# Mutating a minibinder against N-(5'-phosphoribosyl)anthranilate isomerase

Our target is a bacterial N-(5'-phosphoribosyl)anthranilate isomerase.

Target sequence: MKAGCQVKICGITSIEDARLAAGAGADFIGVVVEIGFSPRSLTVEEAKAVFASAPVPAVALVFEMKPERIEHMVLKLKPFAVQFISPEGPDLAGRLKRLQPRLNIWQSLHLPAKAGSSGVSFDEREVLRRVRQCREAGVDAVLFDTAAVLNGVTRLGGTGQTSNWEVAGRLVKASPLPAFLAGGINPANVRQAVEKVRPYGIDLCSGVEKSPGKKCPVKLKALMESLRQAGGTGNV

Starting binder: MGPEEIRRKIELLSRLAAEYIEATGGQDSALVFFASEFSTSTPEQRARMLRLVLGEVDDLETPTAAELSEAIRKAAKR

The two are predicted to dock like this:
Amino acid sequence: MKAGCQVKICGITSIEDARLAAGAGADFIGVVVEIGFSPRSLTVEEAKAVFASAPVPAVALVFEMKPERIEHMVLKLKPFAVQFISPEGPDLAGRLKRLQPRLNIWQSLHLPAKAGSSGVSFDEREVLRRVRQCREAGVDAVLFDTAAVLNGVTRLGGTGQTSNWEVAGRLVKASPLPAFLAGGINPANVRQAVEKVRPYGIDLCSGVEKSPGKKCPVKLKALMESLRQAGGTGNV
Amino acid sequence: MGPEEIRRKIELLSRLAAEYIEATGGQDSALVFFASEFSTSTPEQRARMLRLVLGEVDDLETPTAAELSEAIRKAAKR
């Protein structure tokens, strides 16, 4: 949508913030569900009001939630999608789609902060093999997460983040599934991210917050302005 | 745990998580997700996160990558 790119605003904790995100132009919202250490986590009960009032398709994010609990969540929240932060989405997609045939299954895939820098080789073919396995299992989208944030935030070339975006761009181009770019995206860097990666969509959480779990209207507007300036298909 | 010790452990955990994320090639979802949430949390939230994770690794001075990952997985269920 924005510059040919979908926008997902994650970490929504209230109806008010869901409406702020949608009003700014988000195509999806995300809600972190029952992940005990996360400051953005809602219980299924707390999330019900957000999903019931969601002005755009709403995604429930889970991390190693027991399959029976995920089924309970799906029946109660009726999310547009379940996003698996941990790798079990392909294993559960068939089961969850038998429960709710219209449910989308999204799988996060974590990319290294800096490929090859620790002596650990990064194999793009293996990532794409994983994406193909996801597709074959009934996963509907993947999210390439570039977790460079721990190694520093303001280095020349965006530290490892810029390097991971070059890799992410190749992966997106080769991906048999719609692919989101996630990890460290904010109004200041989103133009470069979209132009370099050309993803199906972007996924933002803290980059548009005033505090953890509370969205900032000013940053949401700045994000969308930067996206309007970014090129769409083949152009800025 | 006192404020000074919490600050020191926040720094240690951040360094260990970064080291272990790099060593695992970013493929351990528990390490990556916890680190992302931790780095974008307030000091009070980080202290809570730290207590949850440290409660799962006993009093180990320097947990291994596997021990830290498992502790995070257990903390997620709390």
């Amino acid at each position: 949508m924005k510059a040919g790119c979908q926008v997902k605003i994650c970490g929504i904790t209230s109806i008010e913030d869901a409406r702020l995100a949608a009003g700014a132009g988000a195509d999806f919202i995300g809600v972190v569900v029952e992940i005990g250490f996360s400051p953005r986590s809602l219980t299924v009960e707390e999330a019900k009001a957000v999903f019931a009032s969601a002005p755009v398709p709403a995604v429930a994010l889970v991390f190693e939630m027991k399959p029976e609990r995920i089924e309970h969540m799906v029946l109660k929240l009726k999310p547009f999608a379940v996003q698996f932060i941990s790798p079990e989405g392909p294993d559960l997609a068939g089961r969850l789609k038998r429960l709710q045939p219209r449910l989308n299954i999204w799988q996060s895939l974590h990319l290294p902060a800096k490929a090859g820098s620790s002596g650990v080789s990064f194999d793009e073919r293996e990532v794409l093999r994983r994406v193909r396995q996801c597709r074959e299992a009934g996963v509907d989208a993947v999210l390439f997460d570039t977790a460079a944030v721990l190694n520093g935030v303001t280095r020349l070339g965006g530290t490892g983040q810029t390097s991971n975006w070059e890799v992410a761009g190749r992966l997106v181009k080769a991906s048999p599934l719609p692919a989101f770019l996630a990890g460290g995206i904010n109004p200041a860097n989103v133009r470069q991210a979209v132009e370099k990666v050309r993803p199906y969509g972007i996924d933002l959480c803290s980059g548009v917050e005033k505090s953890p779990g509370k969205k900032c209207p000013v940053k949401l507007k700045a994000l969308m302005e930067s996206l309007r300036q970014a090129g769409g298909t083949g152009n800025v | 745990m006192g404020p000074e010790e919490i600050r020191r452990k926040i720094e240690l955990l951040s360094r260990l998580a970064a080291e272990y994320i790099e060593a695992t090639g970013g493929q351990d979802s528990a390490l990556v997700f916890f680190a992302s949430e931790f780095s974008t949390s307030t000091p009070e939230q980080r202290a809570r996160m730290l207590r949850l994770v440290l409660g799962e690794v006993d009093d180990l001075e320097t947990p291994t990558a596997a021990e830290l990952s498992e502790a995070i997985r257990k903390a997620a269920k709390r």

Every structure and binding outcome we discuss is a computed prediction, not a measurement.

## 1. K77L

We begin with K77L, in the binder's fourth helix, and predicted binding stays level with our reference, the starting design. Lysine only grazes target E64, while leucine rests against it, and binder F33 picks up target F63. Meanwhile, binder R73 loses its salt bridge to target E64, and binder Q27 its hydrogen bond to the backbone of target H110. The added packing may simply offset the lost polar contacts, and we keep K77.

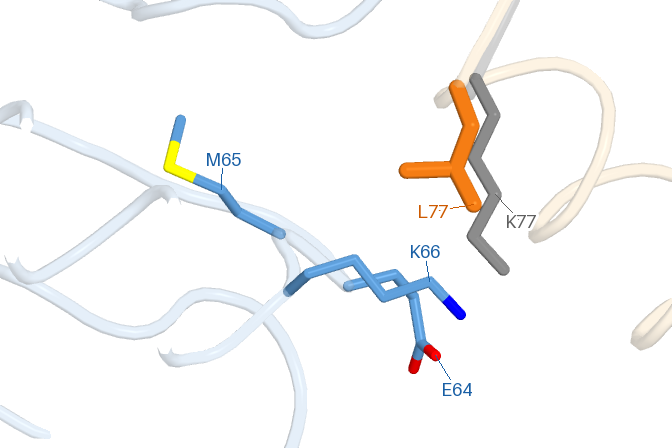
Binder mutation K77L, with the old side chain in gray, the new one in orange, and target E64, M65 and K66 in blue. Throughout, dashed lines are the polar contacts of just the one model drawn; only those that persist from model to model count as bonds in the text.

## 2. P43E

P43E, at the start of the third helix, gives us a better predicted binder. Neither side chain holds a steady contact with the target, so the contacts don't explain the gain. Glutamate often suits the first turn of a helix, where its negative charge complements exposed backbone NH groups, but that is only a possible reason. This candidate becomes the reference.

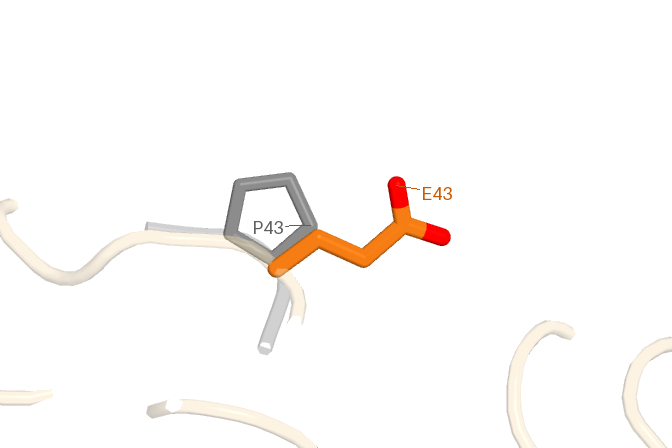
Binder mutation P43E, with no target residue near enough to draw.

## 3. G26D

Now take G26D, in the loop between the first two helices: it brings a large predicted loss. Glycine lightly brushes target H110, whereas aspartate forms a salt bridge with target R130. Next door, binder Q27 gives up its hydrogen bond to the target H110 backbone and instead lies against target H110, L111 and P112.

Glycine permits backbone angles that other residues find costly, so replacing it may distort this loop. Notice that a new salt bridge is no guarantee of a better design. G26 stays.

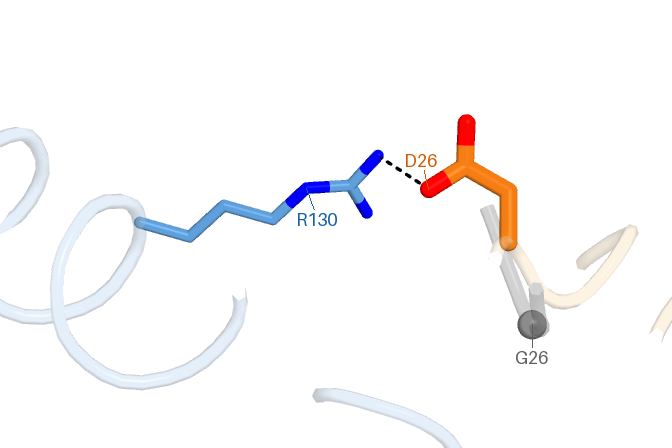
Binder mutation G26D beside target R130, with the old binder overlaid on the new pose.

## 4. E37D

With E37D, in the second helix, the modelled interaction is essentially unchanged. The shorter acid keeps the hydrogen bond to target S38 and the salt bridge to target R40, but loses packing against target F37 and P39. Elsewhere, binder I21, E22 and S29 gain contacts with target A148, V153 and S86, respectively. The carboxylate seems to matter more than the length of its stalk. The reference retains E37.

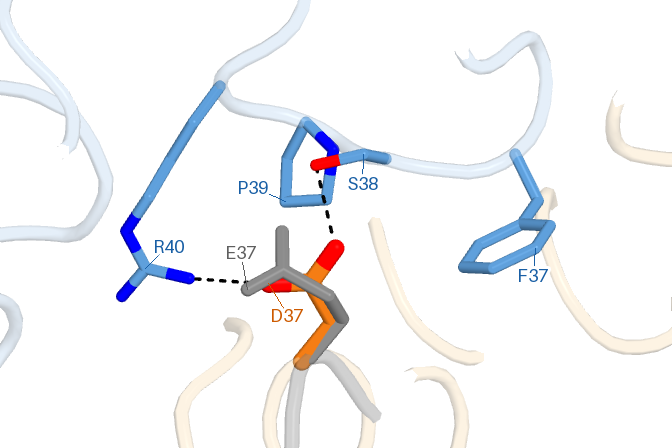
Binder mutation E37D among target F37, S38, P39 and R40.

## 5. F34L

On the same helix, F34L underperforms in silico by a wide margin. Both phenylalanine and leucine sit against target F37, so contact alone cannot tell them apart. We can infer that the quality of the fit matters: an aromatic ring offers a broad, flat surface to another ring, and the smaller, branched leucine may fill that space poorly. We keep the phenylalanine.

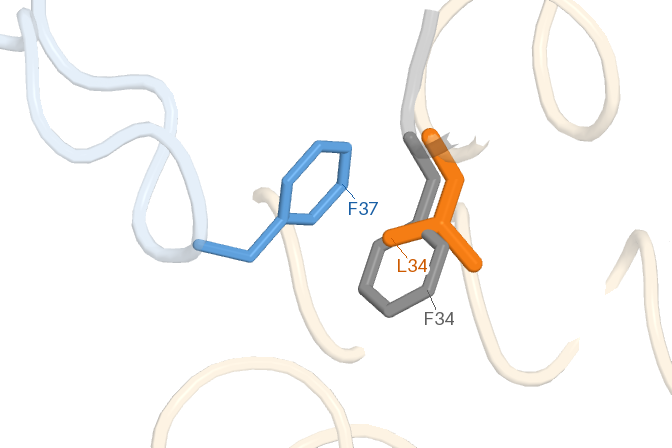
Binder mutation F34L next to target F37.

## 6. R48Y

Moving to the third helix, R48Y makes a poorer predicted binder. Arginine donates a hydrogen bond to the backbone of target G36, while tyrosine only skims that residue. Tyrosine can donate a hydrogen bond too, but its rigid ring probably cannot place the donor where the flexible arginine does. The reference is unchanged.

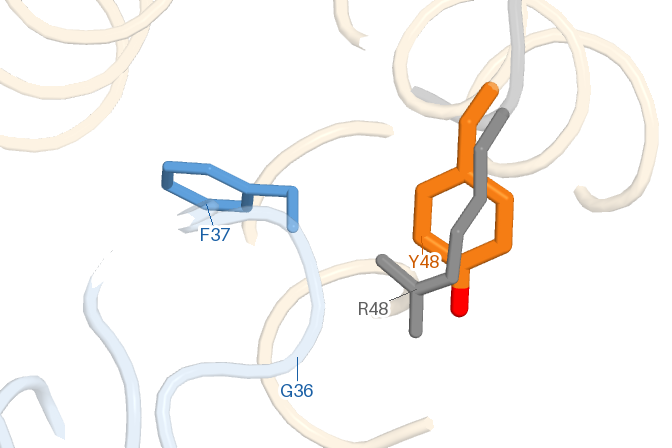
Binder mutation R48Y near target G36 and F37.

## 7. R48Q

At the same position we have R48Q, and the modelled interaction gets weaker. The hydrogen bond to target G36 disappears, and glutamine finds no lasting contact with the target. Taken with tyrosine, this suggests that a polar group alone is insufficient, and that arginine's reach, perhaps helped by its charge, suits this backbone carbonyl. R48 remains.

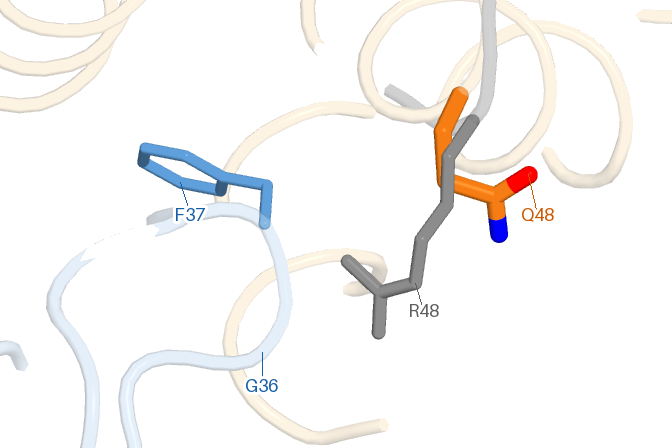
Binder mutation R48Q near target G36 and F37.

## 8. S29N

S29N, early in the second helix, produces neither a predicted gain nor a loss. Serine hydrogen-bonds to target H110 and to the backbone of target I85. Asparagine trades those bonds for packing against target S86 and H110. This spot apparently accepts either arrangement from a small polar residue, and we continue with serine.

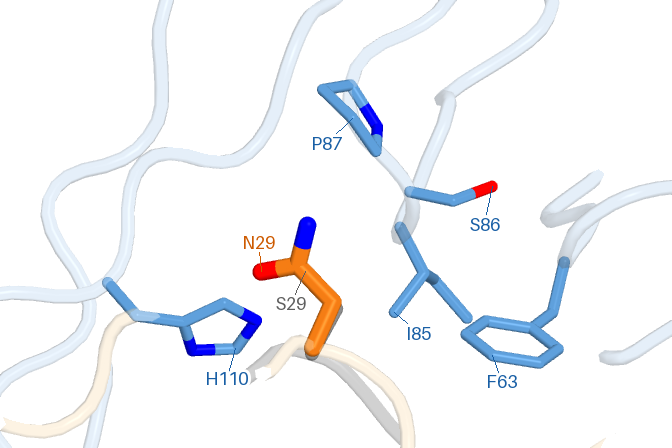
Binder mutation S29N with target F63, I85, S86, P87 and H110.

## 9. I21L

In the first helix, the I21L candidate underperforms in silico. Isoleucine makes a glancing contact with target A147, while leucine settles against target V149. The two side chains have the same size and similar hydrophobicity, so the position of the branch may be what matters, although the contacts offer no clear explanation. We stay with I21.

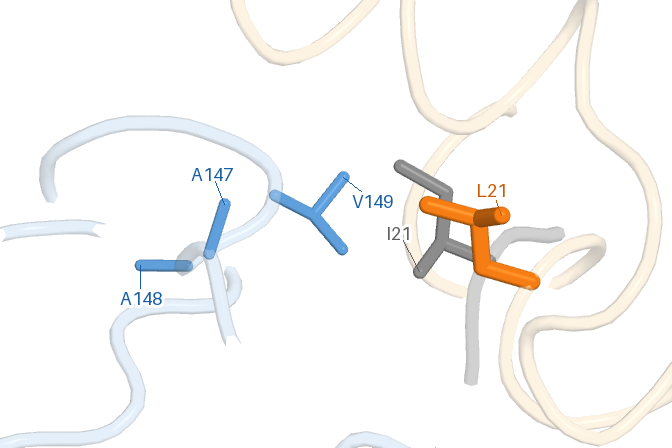
Binder mutation I21L alongside target A147, A148 and V149.

## 10. G25V

Back in the loop after the first helix, G25V makes the modelled interaction much weaker. Glycine sits at the fringe of target L111 and P112. Valine presses against that proline, and binder Q27 loses its hydrogen bond to the target H110 backbone.

A nonpolar side chain that branches so close to the backbone may force the loop into an awkward shape. The lost bond is unlikely to be the whole story, since K77L loses it without a net penalty. We leave this mutation behind.

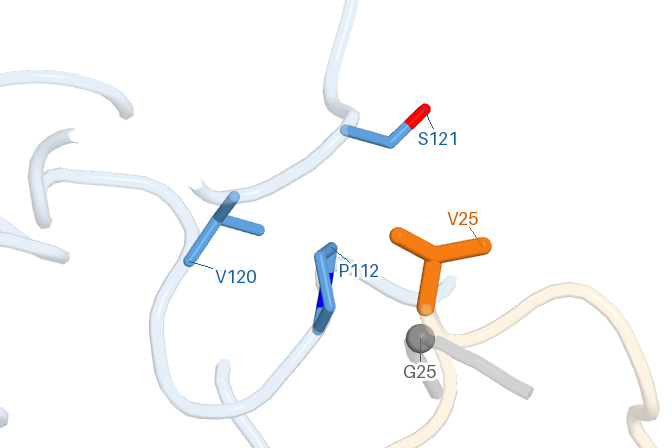
Binder mutation G25V with target P112, V120 and S121.

## 11. L52Q

For L52Q, in the third helix, we see a predicted loss. Leucine lies against the ring of target F37, whereas glutamine makes only faint contact with target G36 and F37. One helical turn away, binder R48 also loses its hydrogen bond to the target G36 backbone. Leucine plausibly does two jobs, covering an aromatic surface and helping to position the arginine. It stays in the reference.

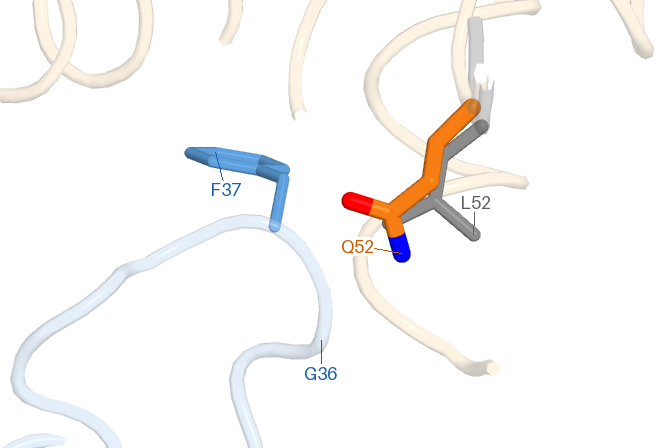
Binder mutation L52Q beside target G36 and F37.

## 12. A17L

Next is A17L, in the first helix, which outperforms the reference in silico. Neither alanine nor leucine touches the target consistently. The changes appear elsewhere: binder I21 now meets target A148, and binder S29 meets target S86. The larger hydrophobic side chain may adjust the binder's own packing and so present those residues better. We carry A17L forward together with P43E.

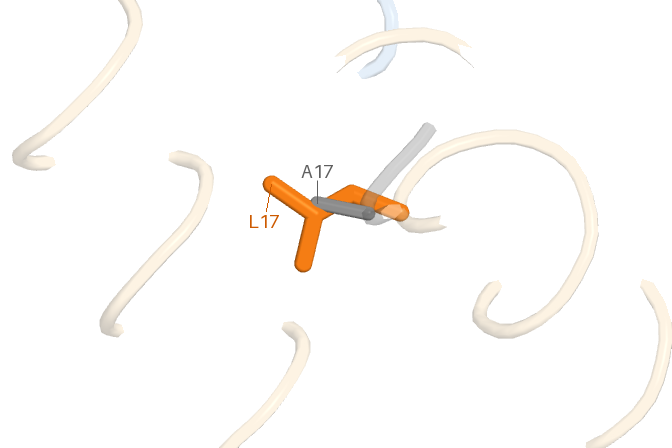
Binder mutation A17L, with no target residue within drawing distance.

## 13. S14E

S14E, a turn earlier on that helix, performs about as well in silico as the new reference. Serine has no regular partner on the target. Glutamate reaches target R155 to form a salt bridge, and the backbone of binder E22 gains a hydrogen bond to target S118. Why no benefit? Polar groups must shed water to pair up, and that cost may cancel the return. We keep S14.

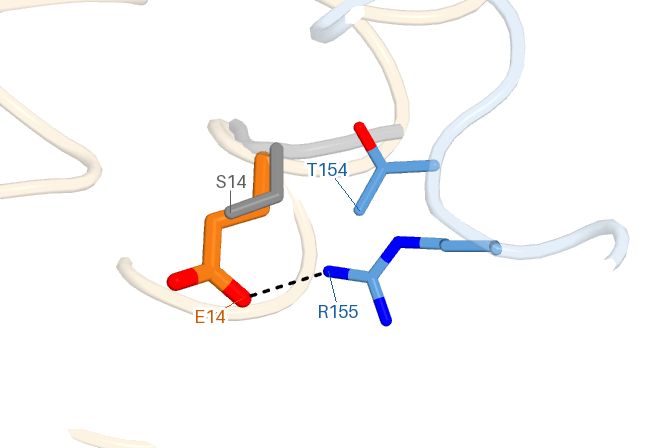
Binder mutation S14E near target T154 and R155.

## 14. M49Q

Predicted binding holds steady with M49Q, in the third helix. Methionine leans on target F37, and glutamine preserves that contact while adding a hydrogen bond to the same residue's backbone. Compare L52Q, where the packing largely disappears. Glutamine may be tolerated here because it keeps the packing and finds a partner for its amide. With no gain, M49 stays.

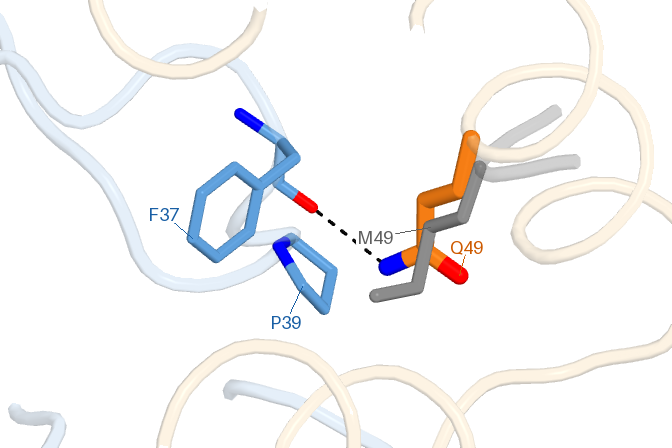
Binder mutation M49Q with target F37 and P39.

## 15. R78A

At the binder's C-terminus, R78A leaves the modelled interaction much as it was. Arginine and alanine both have only marginal contact with target G36. Unlike binder R48, this arginine makes no hydrogen bond there, which probably explains why its side chain is dispensable. The reference stands.

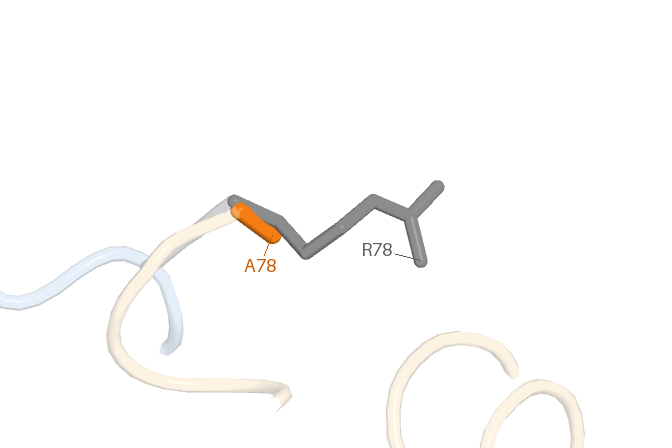
Binder mutation R78A, with no target residue close enough to show.

## 16. E19A

E19A, in the first helix, gives a comparable predicted binder. Neither residue engages the target in a sustained way. Binder I21 does lose its contact with target A148, which cautions us against crediting that contact alone for the A17L gain. We retain E19.

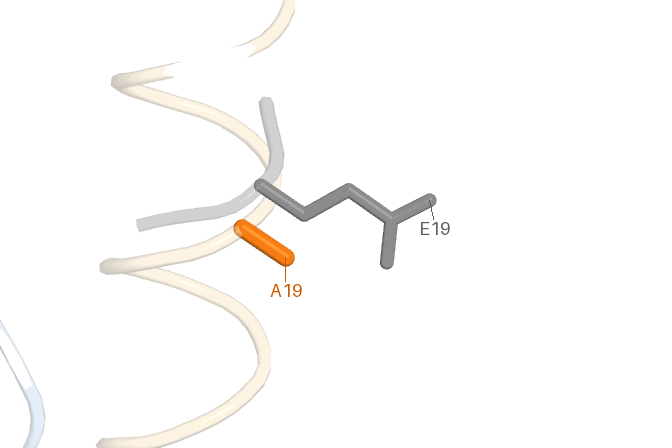
Binder mutation E19A, with no target residue near enough to include.

## 17. G25D

Returning to the loop, G25D roughly matches the reference in silico. Where glycine only grazes target L111, P112 and A113, aspartate nestles against the proline and hydrogen-bonds to the target A113 backbone through both its own backbone and its side chain. Binder I21 and V32 also gain contacts with target N151 and A147, respectively.

So this position does not strictly need glycine. The trouble with valine more likely lies in its branching or its lack of a polar group, though that candidate also lacks A17L. G25D is not carried forward.

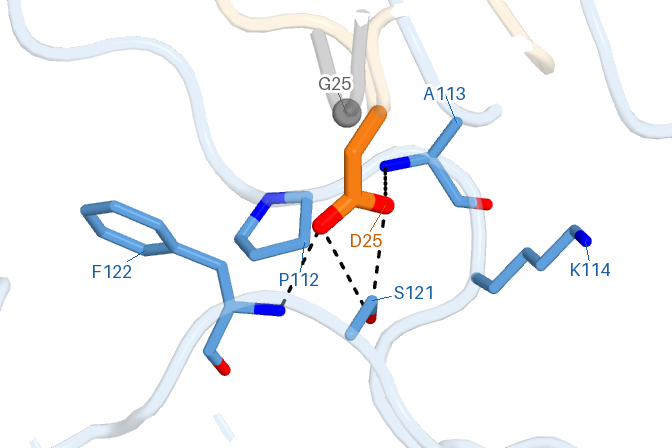
Binder mutation G25D with target P112, A113, K114, S121 and F122.

## What the predictions favor

Our best design overall combines A17L and P43E. It is a better predicted binder than the starting design, and its interface is modelled with confidence.

Final binder: MGPEEIRRKIELLSRLLAEYIEATGGQDSALVFFASEFSTSTEEQRARMLRLVLGEVDDLETPTAAELSEAIRKAAKR

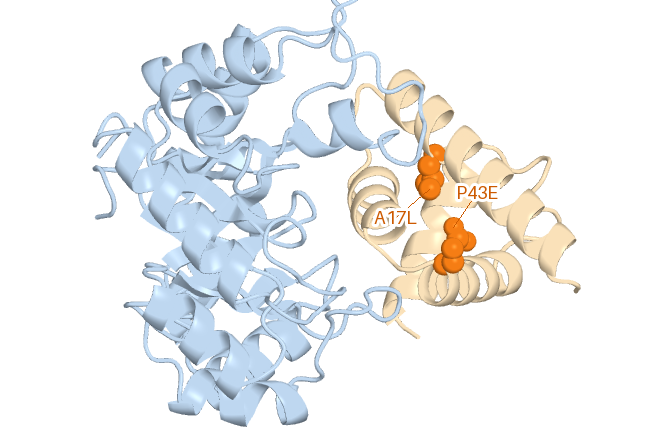
The whole final complex, with the target in pale blue, the binder in pale orange, and the side chains changed by A17L and P43E as orange spheres.

So what does this target want? First, the predictions favor a hydrophobic enclosure around target F37, supplied by binder F33, F34, M49, L52, I72 and A76. They prefer an aromatic ring to leucine at binder position 34, and leucine to glutamine at 52. Position 49 accepts a glutamine that keeps the packing. The other members are untested, as are binder A30 and R73, which lie against target F63.

Second, they favor well-placed polar groups around that enclosure. Arginine at binder position 48 reaches the target G36 backbone, while either acid at binder position 37 pairs with target S38 and R40.

Third, they favor preserving the shape of the binder loop facing target H110 through A113, where binder Q27 bonds to the target backbone. Glycine is preferred to aspartate at binder position 26, and position 25 takes glycine or aspartate but fares badly with valine. In the flanking binder helices, isoleucine is preferred to leucine at 21, and either serine or asparagine suits 29.

Finally, the predicted gains come from binder L17 and E43, neither of which steadily touches the target, while the new salt bridges at binder positions 14 and 26 bring no improvement. The predictions thus favor tuning the supporting helices, and avoiding mutations that strain the loop or loosen the fit around target G36 and F37.